The binder, an antibody Fv, covered a short helix and the surrounding loops of a DUF3888 domain-containing protein from Clostridium. This surface mixed exposed tyrosines with acidic and polar side chains. Nothing here was measured for binding; every structure and effect came from computational prediction.

Target sequence: MMLLRPTIQQGVDDYYKRYFTETPGVGSGPVEILDIRKDSNGGYDITVNVLPYYGPHNSVGKDQMLLYVTENSTEIKSFQHLESYEIYGSYQDYIIQWPPS

Starting binder: VH: QVQLVQSGGEVKKPGASVKVSCKASGYISDRTYLSWVRQAPGQGLEWMGWIILKRGVANYEQKFQGRVTMTTDTSTGTAYMELRSLTSDDTAVYYCARRAYDEYIDELIGVLDVWGQGTTVTVSS VL: DIQLTQSPDSLAVSLGERATINCKSSQSLYNSNEQINELAWYQQKPGQPPKLLIYWASTRQSGVPDRFSGSGSGTDFTLTISSLQAEDVAVYYCQQLLLFPRTFGGGTKVDIK

Modelled complex:
């Protein structure tokens, strides 16, 4: 899990940079593993849900990623924005536009 | 210390446009937001939107969307607010103001801590 | 949109006496994620831009005299001037910072009796 977090953060950054002035973090926040499948080439397809956030616990959304993991690499095969959550207070100033739902 | 100096007052006819400038001096960062707030004579304050000075990215209050354009000139540290299709209801003092941000705790406070002197726009036929 | 209602619209207070200004929000301004109330107070003297006094309901901005204090939570907030000075004659505005659009109260004019 810890080895996947930089790749997960990159996926979040790539998606949110057009919507928010500062991209939200995944840090030590919740990552839900939905599925792990080994393919015929010895790699693993890992499906995760993440809740990117600002500050202590102001989650901005729920996103799903398909990761492909091998001994030598981790890559994002797909990214799907599932939900947007209300942001309060000063973090409202990060929003350029809301992602499409 | 950031200081905000605005352009002079203007008299406009209905249907015209006005472009107000706001020059920021002092410390300016990638997180320097300038908000625009107006005040009609004898009335309270009305928020119009913000722009990030170094990035030119803006967000407008829905009432003004389609009529307002906010821009920046990063070489001079100047923000601009243009309001189009003016009516007499747009007669007001227009302020630019900086959103407070504490860089040491990396936290947005959200309040407007530095204000320009205001620009009076009068719309009359 | 969050509506802010200030009361009274105006008040007159003798020099050295206490002035009390109320701001009521149409919904709670408590941000439980940050554990703060998202309300600010501004002072505006005639012909001048507004000046920030208080943020987070009760935190005084640097350089603001300690005779200014803010209190309250949720929907009900108060600005208190413990001993009115001649220089405190102004209109005072509350502002909510919880949600967009950032809305202001209608203002309270404070004069010397």
């Amino acid at each position: 899990m810890m080895l996947l977090r930089p790749t997960i953060q990159q996926g979040v950054d790539d998606y949110y940079k057009r919507y928010f002035t500062e991209t939200p973090g995944v840090g030590s926040g919740p990552v839900e593993i939905l599925d792990i499948r080994k393919d015929s080439n010895g790699g693993y397809d890992i499906t995760v849900n993440v809740l990117p956030y600002y500050g202590p616990h102001n989650s901005v959304g729920k996103d799903q990623m398909l990761l492909y993991v091998t001994e030598n690499s981790t890559e994002i095969k797909s990214f799907q924005h599932l939900e947007s959550y209300e942001i309060y207070g000063s973090y409202q100033d990060y929003i350029i536009q809301w992602p499409p739902s | 210390q950031v200081q905000l100096v605005q352009s002079g007052g203007e008299v406009k006819k209905p249907g015209a446009s006005v472009k107000v400038s706001c020059k920021a001096s002092g410390y300016i960062s990638d997180r320097t937001y300038l908000s625009w707030v107006r005040q009609a004579p004898g009335q309270g304050l009305e928020w119009m939107g913000w722009i990030i000075l170094k990035r030119g990215v803006a967000n407008y209050e829905q009432k003004f969307q389609g009529r307002v354009t906010m821009t920046t000139d990063t070489s001079t540290g100047t923000a601009y607010m243009e309001l189009r299709s003016l009516t007499s209801d747009d007669t007001a003092v227009y302020y630019c103001a900086r959103r407070a941000y504490d860089e040491y705790i990396d936290e947005l406070i959200g309040v407007l801590d530095v204000w320009g002197q205001g620009t009076t726009v009068t719309v009359s036929s | 949109d969050i509506q802010l209602t200030q009361s009274p619209d105006s008040l007159a207070v003798s020099l050295g006496e206490r002035a009390t200004i109320n701001c009521k929000s149409s919904q709670s301004l408590y941000n439980s994620n940050e554990q703060i109330n998202e309300l600010a107070w501004y002072q505006q003297k005639p012909g001048q831009p507004p000046k920030l006094l208080i943020y987070w309901a009760s935190t005084r901005q640097s350089g603001v005299p300690d005779r200014f204090s803010g209190s309250g939570s949720g929907t009900d907030f108060t600005l208190t001037i413990s001993s009115l000075q001649a220089e405190d004659v102004a209109v005072y505005y509350c502002q909510q910072l919880l949600l967009f659009p950032r809305t202001f109260g209608g203002g309270t004019k404070v004069d010397i009796k």

Numbering runs sequentially along each chain. Binder residues are marked VH or VL, and unmarked residues belong to the target, whose helix spanned S90 to Y94. Each mutant was built on and compared with the best design so far, called the reference.

## Mutant 1

Upon VH Y33->E + VH I52->Y, the complex was predicted to form far less readily. VH Y33 in CDR-H1 had hydrogen-bonded to T21 and the D93 backbone and rested against D93, while VH I52 in CDR-H2 lay against T21. The mutant could not be placed reliably. Glutamate may have repelled D93, or the larger tyrosine may have crowded T21, but the pairing left the cause open.

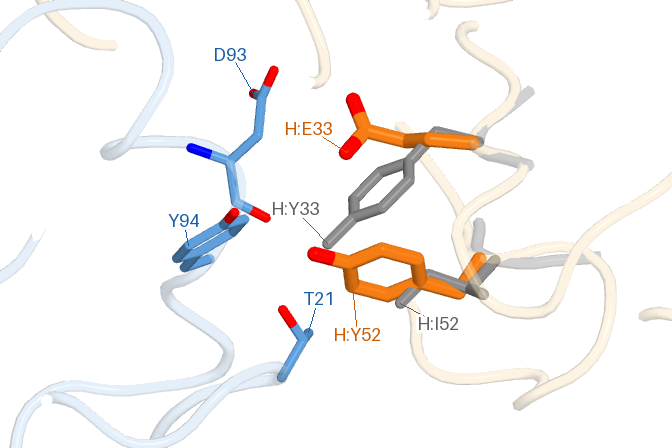
VH Y33->E + VH I52->Y laid onto the earlier pose near T21, D93 and Y94, with old side chains gray, new ones orange and target residues blue. Only one of the repeated predictions is pictured each time, with dashes for its possible hydrogen bonds; the text counts only contacts that most of the models share.

## Mutant 2

The modelled interaction between the target and the VH R99->Y + VL E38->Y mutant suffered. VH R99 in CDR-H3 had formed a salt bridge with D93, and VL E38 in CDR-L1 had sat against G89. Again no trustworthy pose emerged. Losing the charge pair and adding bulk beside G89 were both plausible causes.

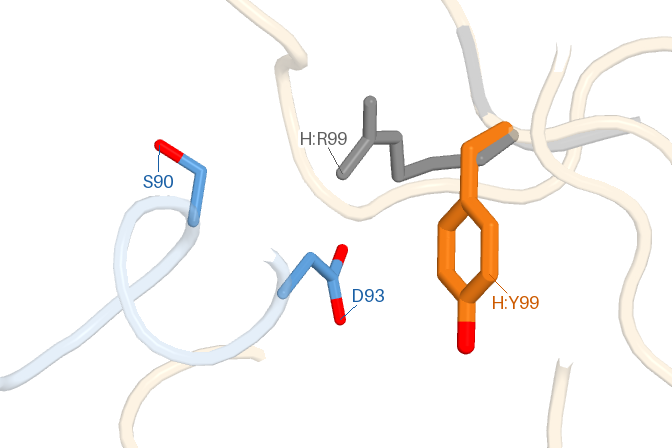
VH R99->Y laid onto the earlier pose, with S90 and D93.

## Mutant 3

For VL L98->F + VL F100->R against the reference, the predicted advantage in binding went to the mutant. Both positions lay in CDR-L3. VL F98 kept the leucine's packing on Y88 and its backbone hydrogen bond with G89, now offering a ring to the tyrosine. VL R100 only grazed Q92 and D93, which the phenylalanine had covered, but it brought positive charge near the aspartate.

Elsewhere, VH Y33 shifted from D93 to Y94, and VH R55 gained a salt bridge with E22. Neither change could be credited alone, and both were carried forward.

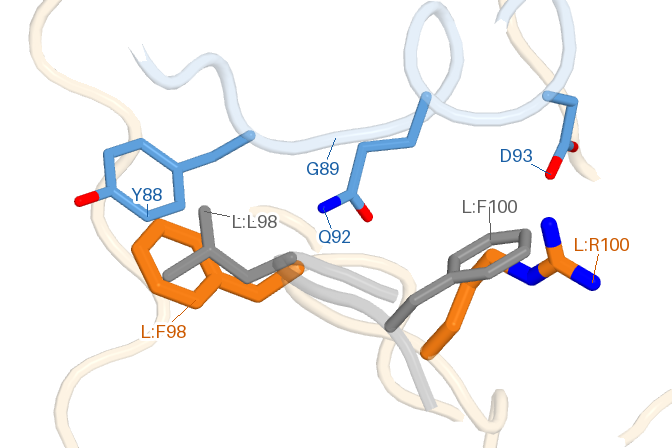
VL L98->F + VL F100->R, with Y88, G89, Q92 and D93.

## Mutant 4

The predicted binding outcome for VH L108->I was a wash. This CDR-H3 leucine had lain across S90, Y91 and Y94. Isoleucine packed only on Y94, and the residue's backbone hydrogen bond moved from Y91 to S90. Gains elsewhere, such as VH V57 meeting I96, may have offset the smaller footprint. The reference kept its leucine.

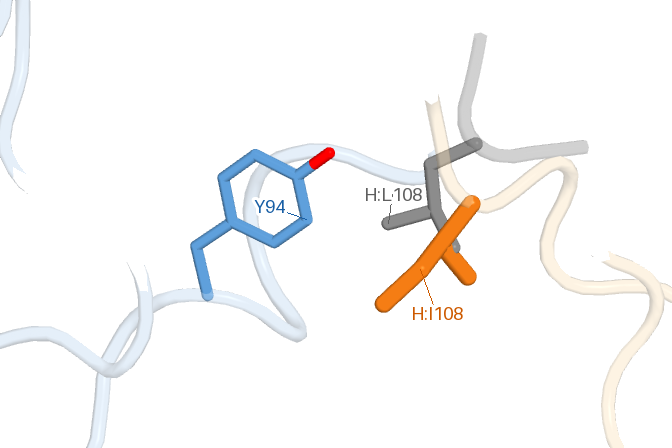
VH L108->I beside Y94, with the old binder laid onto the new pose.

## Mutant 5

With VH E107->D, the computed association with the target seemed to improve. The CDR-H3 glutamate had hardly reached Y91, whereas aspartate hydrogen-bonded to Y91 and Y94. The shorter, less flexible side chain probably held its carboxylate where the tyrosine hydroxyls could use it. VH R31 also gained a hydrogen bond to Y94 and VH Y33 one to E22, although VH L108 withdrew from S90 and Y91. This mutant became the reference.

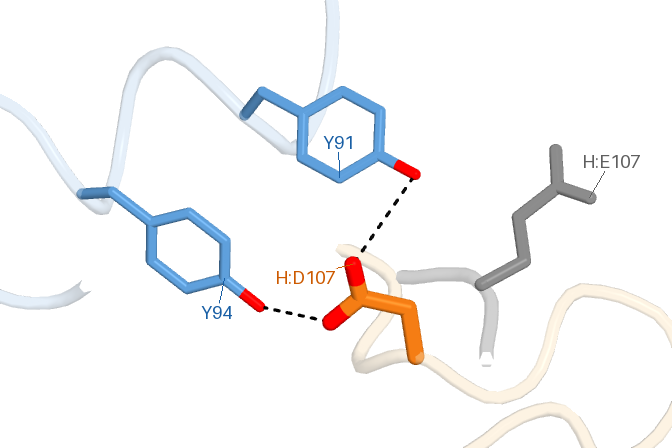
VH E107->D, with Y91 and Y94.

## Mutant 6

Upon VH L108->I, now alongside VH D107, the complex was predicted to form less readily. Leucine and isoleucine both packed on Y94, and VH N59 lost touch with I96, which did little to explain the decline. A change that had been neutral earlier was unfavorable here, so its effect apparently depended on its neighbors.

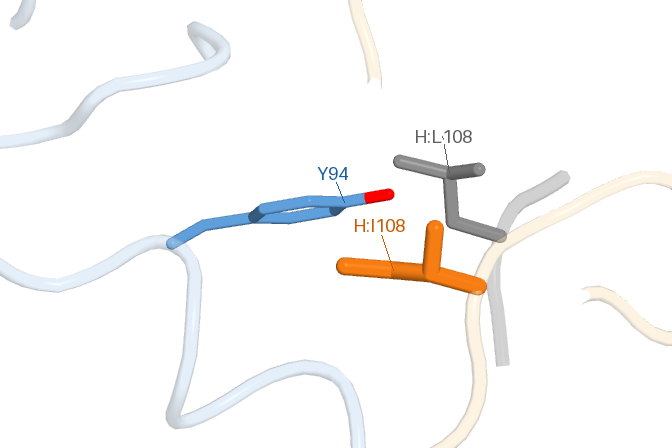
VH L108->I in the VH D107 background, with Y94.

## Mutant 7

The predicted interaction with the target benefited from VH G110->S. Glycine at this CDR-H3 position had offered only a backbone hydrogen bond to S90. Serine kept it, nestled against S90, and added hydrogen bonds to the S90 backbone and to D93. A small hydroxyl seemed well suited to this polar face of the helix.

Around it, VH R99 traded its salt bridge with D93 for a hydrogen bond to that residue's backbone, and VL R100 gained a salt bridge there. The serine joined the reference.

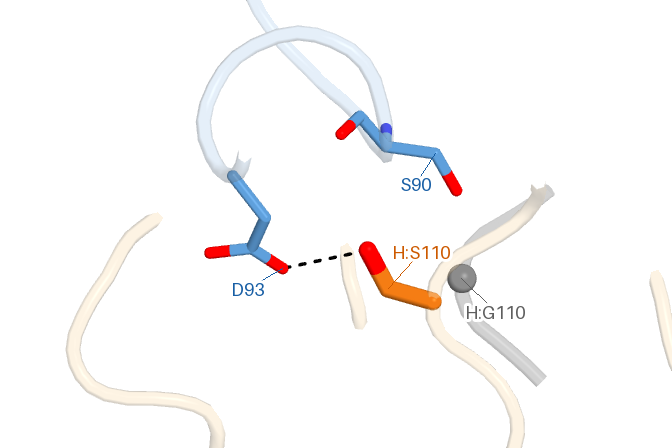
VH G110->S, with S90 and D93.

## Mutant 8

For VL R102->L against the reference, predicted binding favored the reference by a wide margin. The CDR-L3 arginine had hydrogen-bonded to the G89 backbone and Q92 and formed a salt bridge with D93. Leucine made no lasting contact, and VH Y33 slid from E22 and Y94 toward D93. The likely problem was that leucine removed these interactions and supplied nothing in their place.

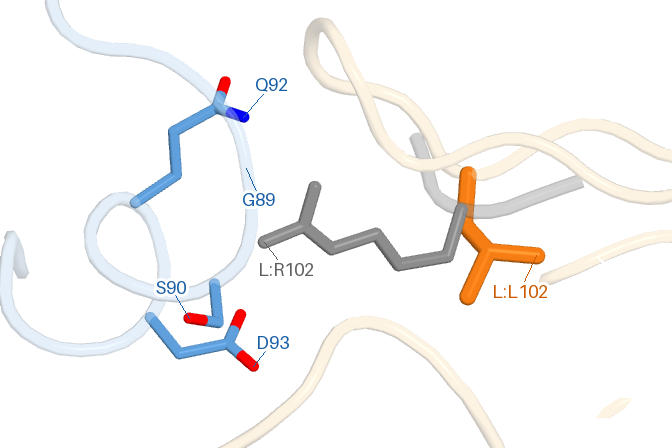
VL R102->L, with G89, S90, Q92 and D93.

## Mutant 9

The computed binding outcome for VH S110->T was a large loss. Threonine still hydrogen-bonded to S90 and D93, but lacked serine's packing on S90 and its side-chain bond to the S90 backbone. The D93 salt bridge also passed from VL R100 back to VH R99. The extra methyl group probably did not fit without disturbing this arrangement.

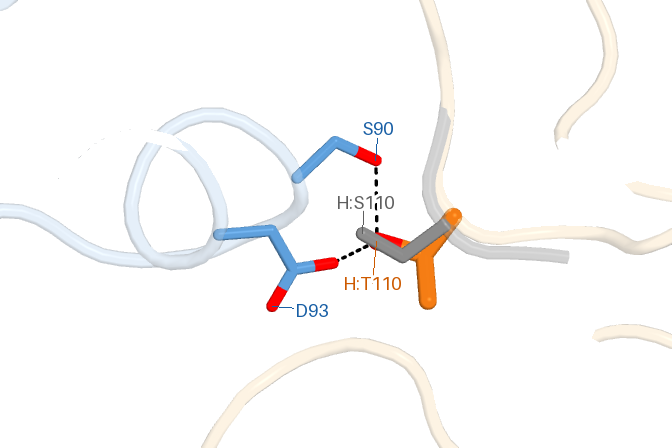
VH S110->T, with S90 and D93.

## Mutant 10

With VH Y33->W, the modelled association seemed to deteriorate. Tyrosine had hydrogen-bonded to T21 and E22 while packing on Y94. Tryptophan packed on D93 and Y94 but made neither bond, and VH R31 lost its hold on E22 and Y94. A larger ring apparently could not make up for the missing hydroxyl.

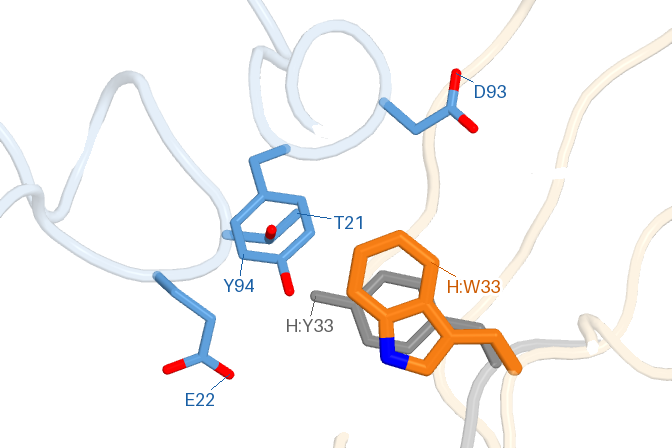
VH Y33->W, with T21, E22, D93 and Y94.

## Mutant 11

Upon VH R31->I + VH W50->Y, the complex was expected to form much less readily. VH R31 in CDR-H1 had made a salt bridge with E22 and a hydrogen bond to Y94, and isoleucine engaged nothing steadily. In CDR-H2, VH Y50 kept the tryptophan's contact with T21 and added packing and a backbone-directed hydrogen bond at D93. Losing the arginine looked the likelier cause, though it was not tested alone.

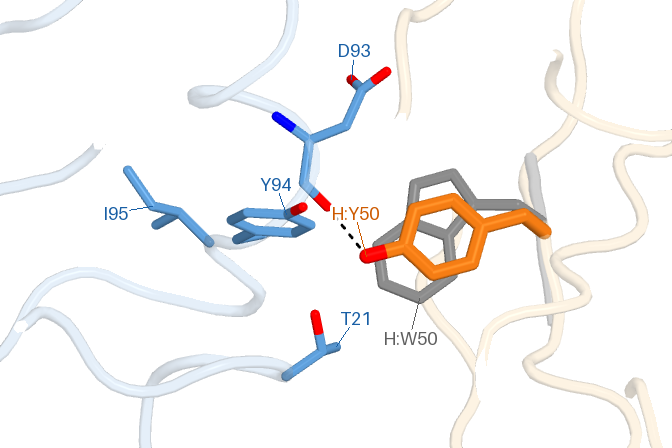
VH W50->Y, with T21, D93, Y94 and I95.

## Mutant 12

The predicted interaction between the target and the VH L108->G + VL F98->I mutant suffered badly. Glycine gave up the leucine's packing on Y94 and merely brushed S90. VL I98 retained the contacts with Y88 and G89, and its backbone gained a hydrogen bond to Q92. Both changes reduced the nonpolar surface offered to a target tyrosine, so either could have contributed.

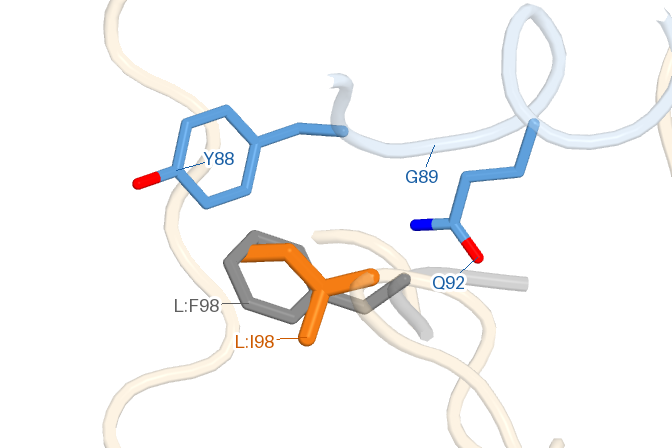
VL F98->I, with Y88, G89 and Q92.

## Mutant 13

For VL R100->N against the reference, the computed advantage in binding lay heavily with the reference. Asparagine kept the backbone hydrogen bond to Q92 and added side-chain contacts there, but the salt bridge with D93 was gone. VH Y33 also left E22 and Y94. Extra contact with Q92 seemed a poor substitute for a long, positive side chain reaching the aspartate.

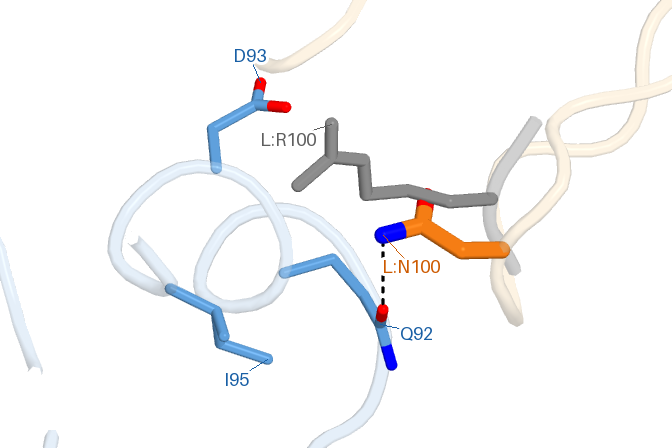
VL R100->N, with Q92, D93 and I95.

## Mutant 14

The predicted binding outcome for VL F98->N was a steep loss. Asparagine touched Y88 and kept the backbone bond with G89, as phenylalanine had, so its own contacts did not explain the drop. A small amide may have covered the tyrosine ring poorly. Elsewhere, VH S110 lost its bond to the S90 backbone and VH W50 came away from T21.

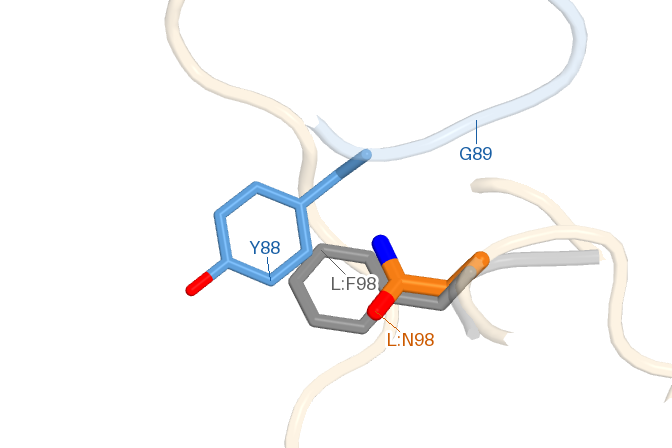
VL F98->N, with Y88 and G89.

## Mutant 15

With VH Y33->H, the modelled association seemed to deteriorate sharply. Histidine held none of tyrosine's contacts with T21, E22 and Y94, and VH R31 no longer packed on E22. The smaller ring was probably too short to span these partners, whereas tryptophan had at least reached Y94.

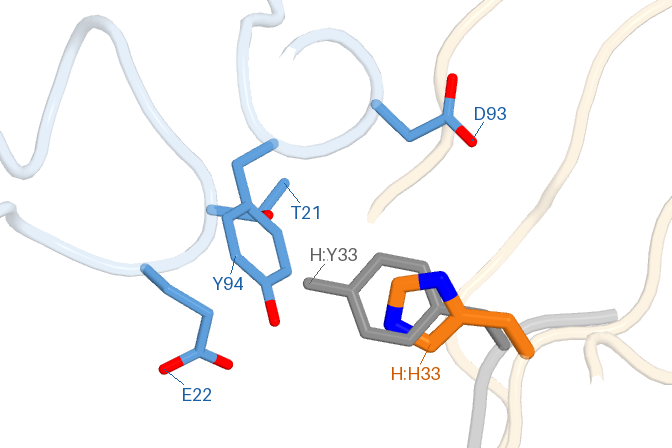
VH Y33->H, with T21, E22, D93 and Y94.

## Mutant 16

Upon VL R102->F, the complex was predicted to form about as readily. Phenylalanine lost the arginine's polar bonds to G89, Q92 and D93, but unlike leucine it packed on Q92, and the VL F98 backbone gained a hydrogen bond to that residue. The salt bridge therefore appeared dispensable if the replacement still engaged the helix. The reference retained its arginine.

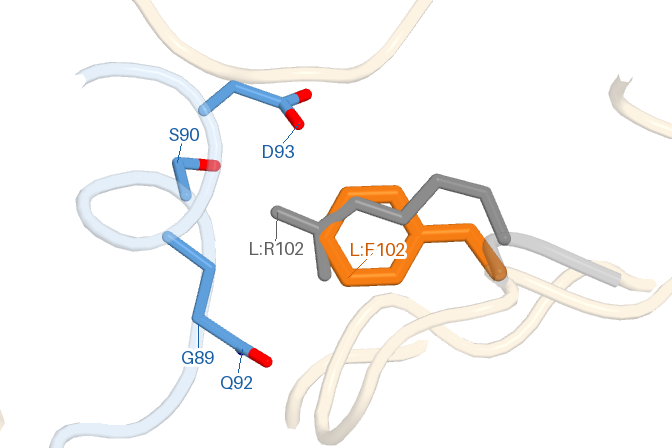
VL R102->F, with G89, S90, Q92 and D93.

## Mutant 17

The computed interaction between the target and the VH Y33->T + VL E34->P mutant suffered severely. VH Y33 had linked T21, E22 and Y94, while VL E34 in CDR-L1 had rested on P56 and hydrogen-bonded to N58. No dependable pose was obtained. Threonine lacked tyrosine's reach, and proline removed a carboxylate and may have reshaped the loop, but their effects could not be separated.

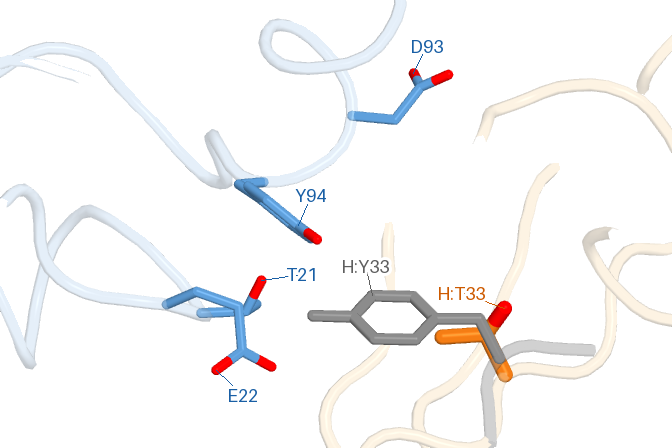
VH Y33->T laid onto the earlier pose, with T21, E22, D93 and Y94.

## The final design

The best design was mutant 7, carrying VH E107->D + VH G110->S + VL L98->F + VL F100->R. It was predicted to bind far better than the starting design, with moderate confidence in the modelled interface.

Final binder: VH: QVQLVQSGGEVKKPGASVKVSCKASGYISDRTYLSWVRQAPGQGLEWMGWIILKRGVANYEQKFQGRVTMTTDTSTGTAYMELRSLTSDDTAVYYCARRAYDEYIDDLISVLDVWGQGTTVTVSS VL: DIQLTQSPDSLAVSLGERATINCKSSQSLYNSNEQINELAWYQQKPGQPPKLLIYWASTRQSGVPDRFSGSGSGTDFTLTISSLQAEDVAVYYCQQLFLRPRTFGGGTKVDIK

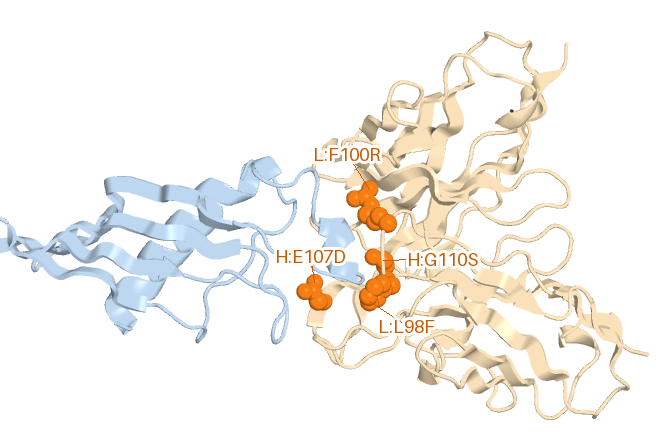
The whole final complex, with the target pale blue, the binder pale orange and side chains that differ from the start as orange spheres.

## What the target wanted

The predictions favored a binder centered on the S90–Y94 helix, with a polar network around D93. That meant arginine at VL 100, supported by VH R99, and serine at VH 110, where glycine offered less and threonine seemed too bulky. VL 102 needed a side chain that engaged the helix, either arginine through polar bonds or phenylalanine through packing.

Beside Y94, the models preferred the short aspartate at VH 107 and leucine at VH 108, and beside Y88 they preferred phenylalanine at VL 98. Tyrosine at VH 33 tied T21 and E22 to the helix, and every mutant that replaced it fared worse. VH R31 and VH R55 supplied positive charge for E22, though neither was tested alone.

The predictions argued against replacing VH Y33, even with another ring, and against asparagine at VL 98 or VL 100, leucine at VL 102, and β-branched side chains at VH 110 or, alongside VH D107, at VH 108.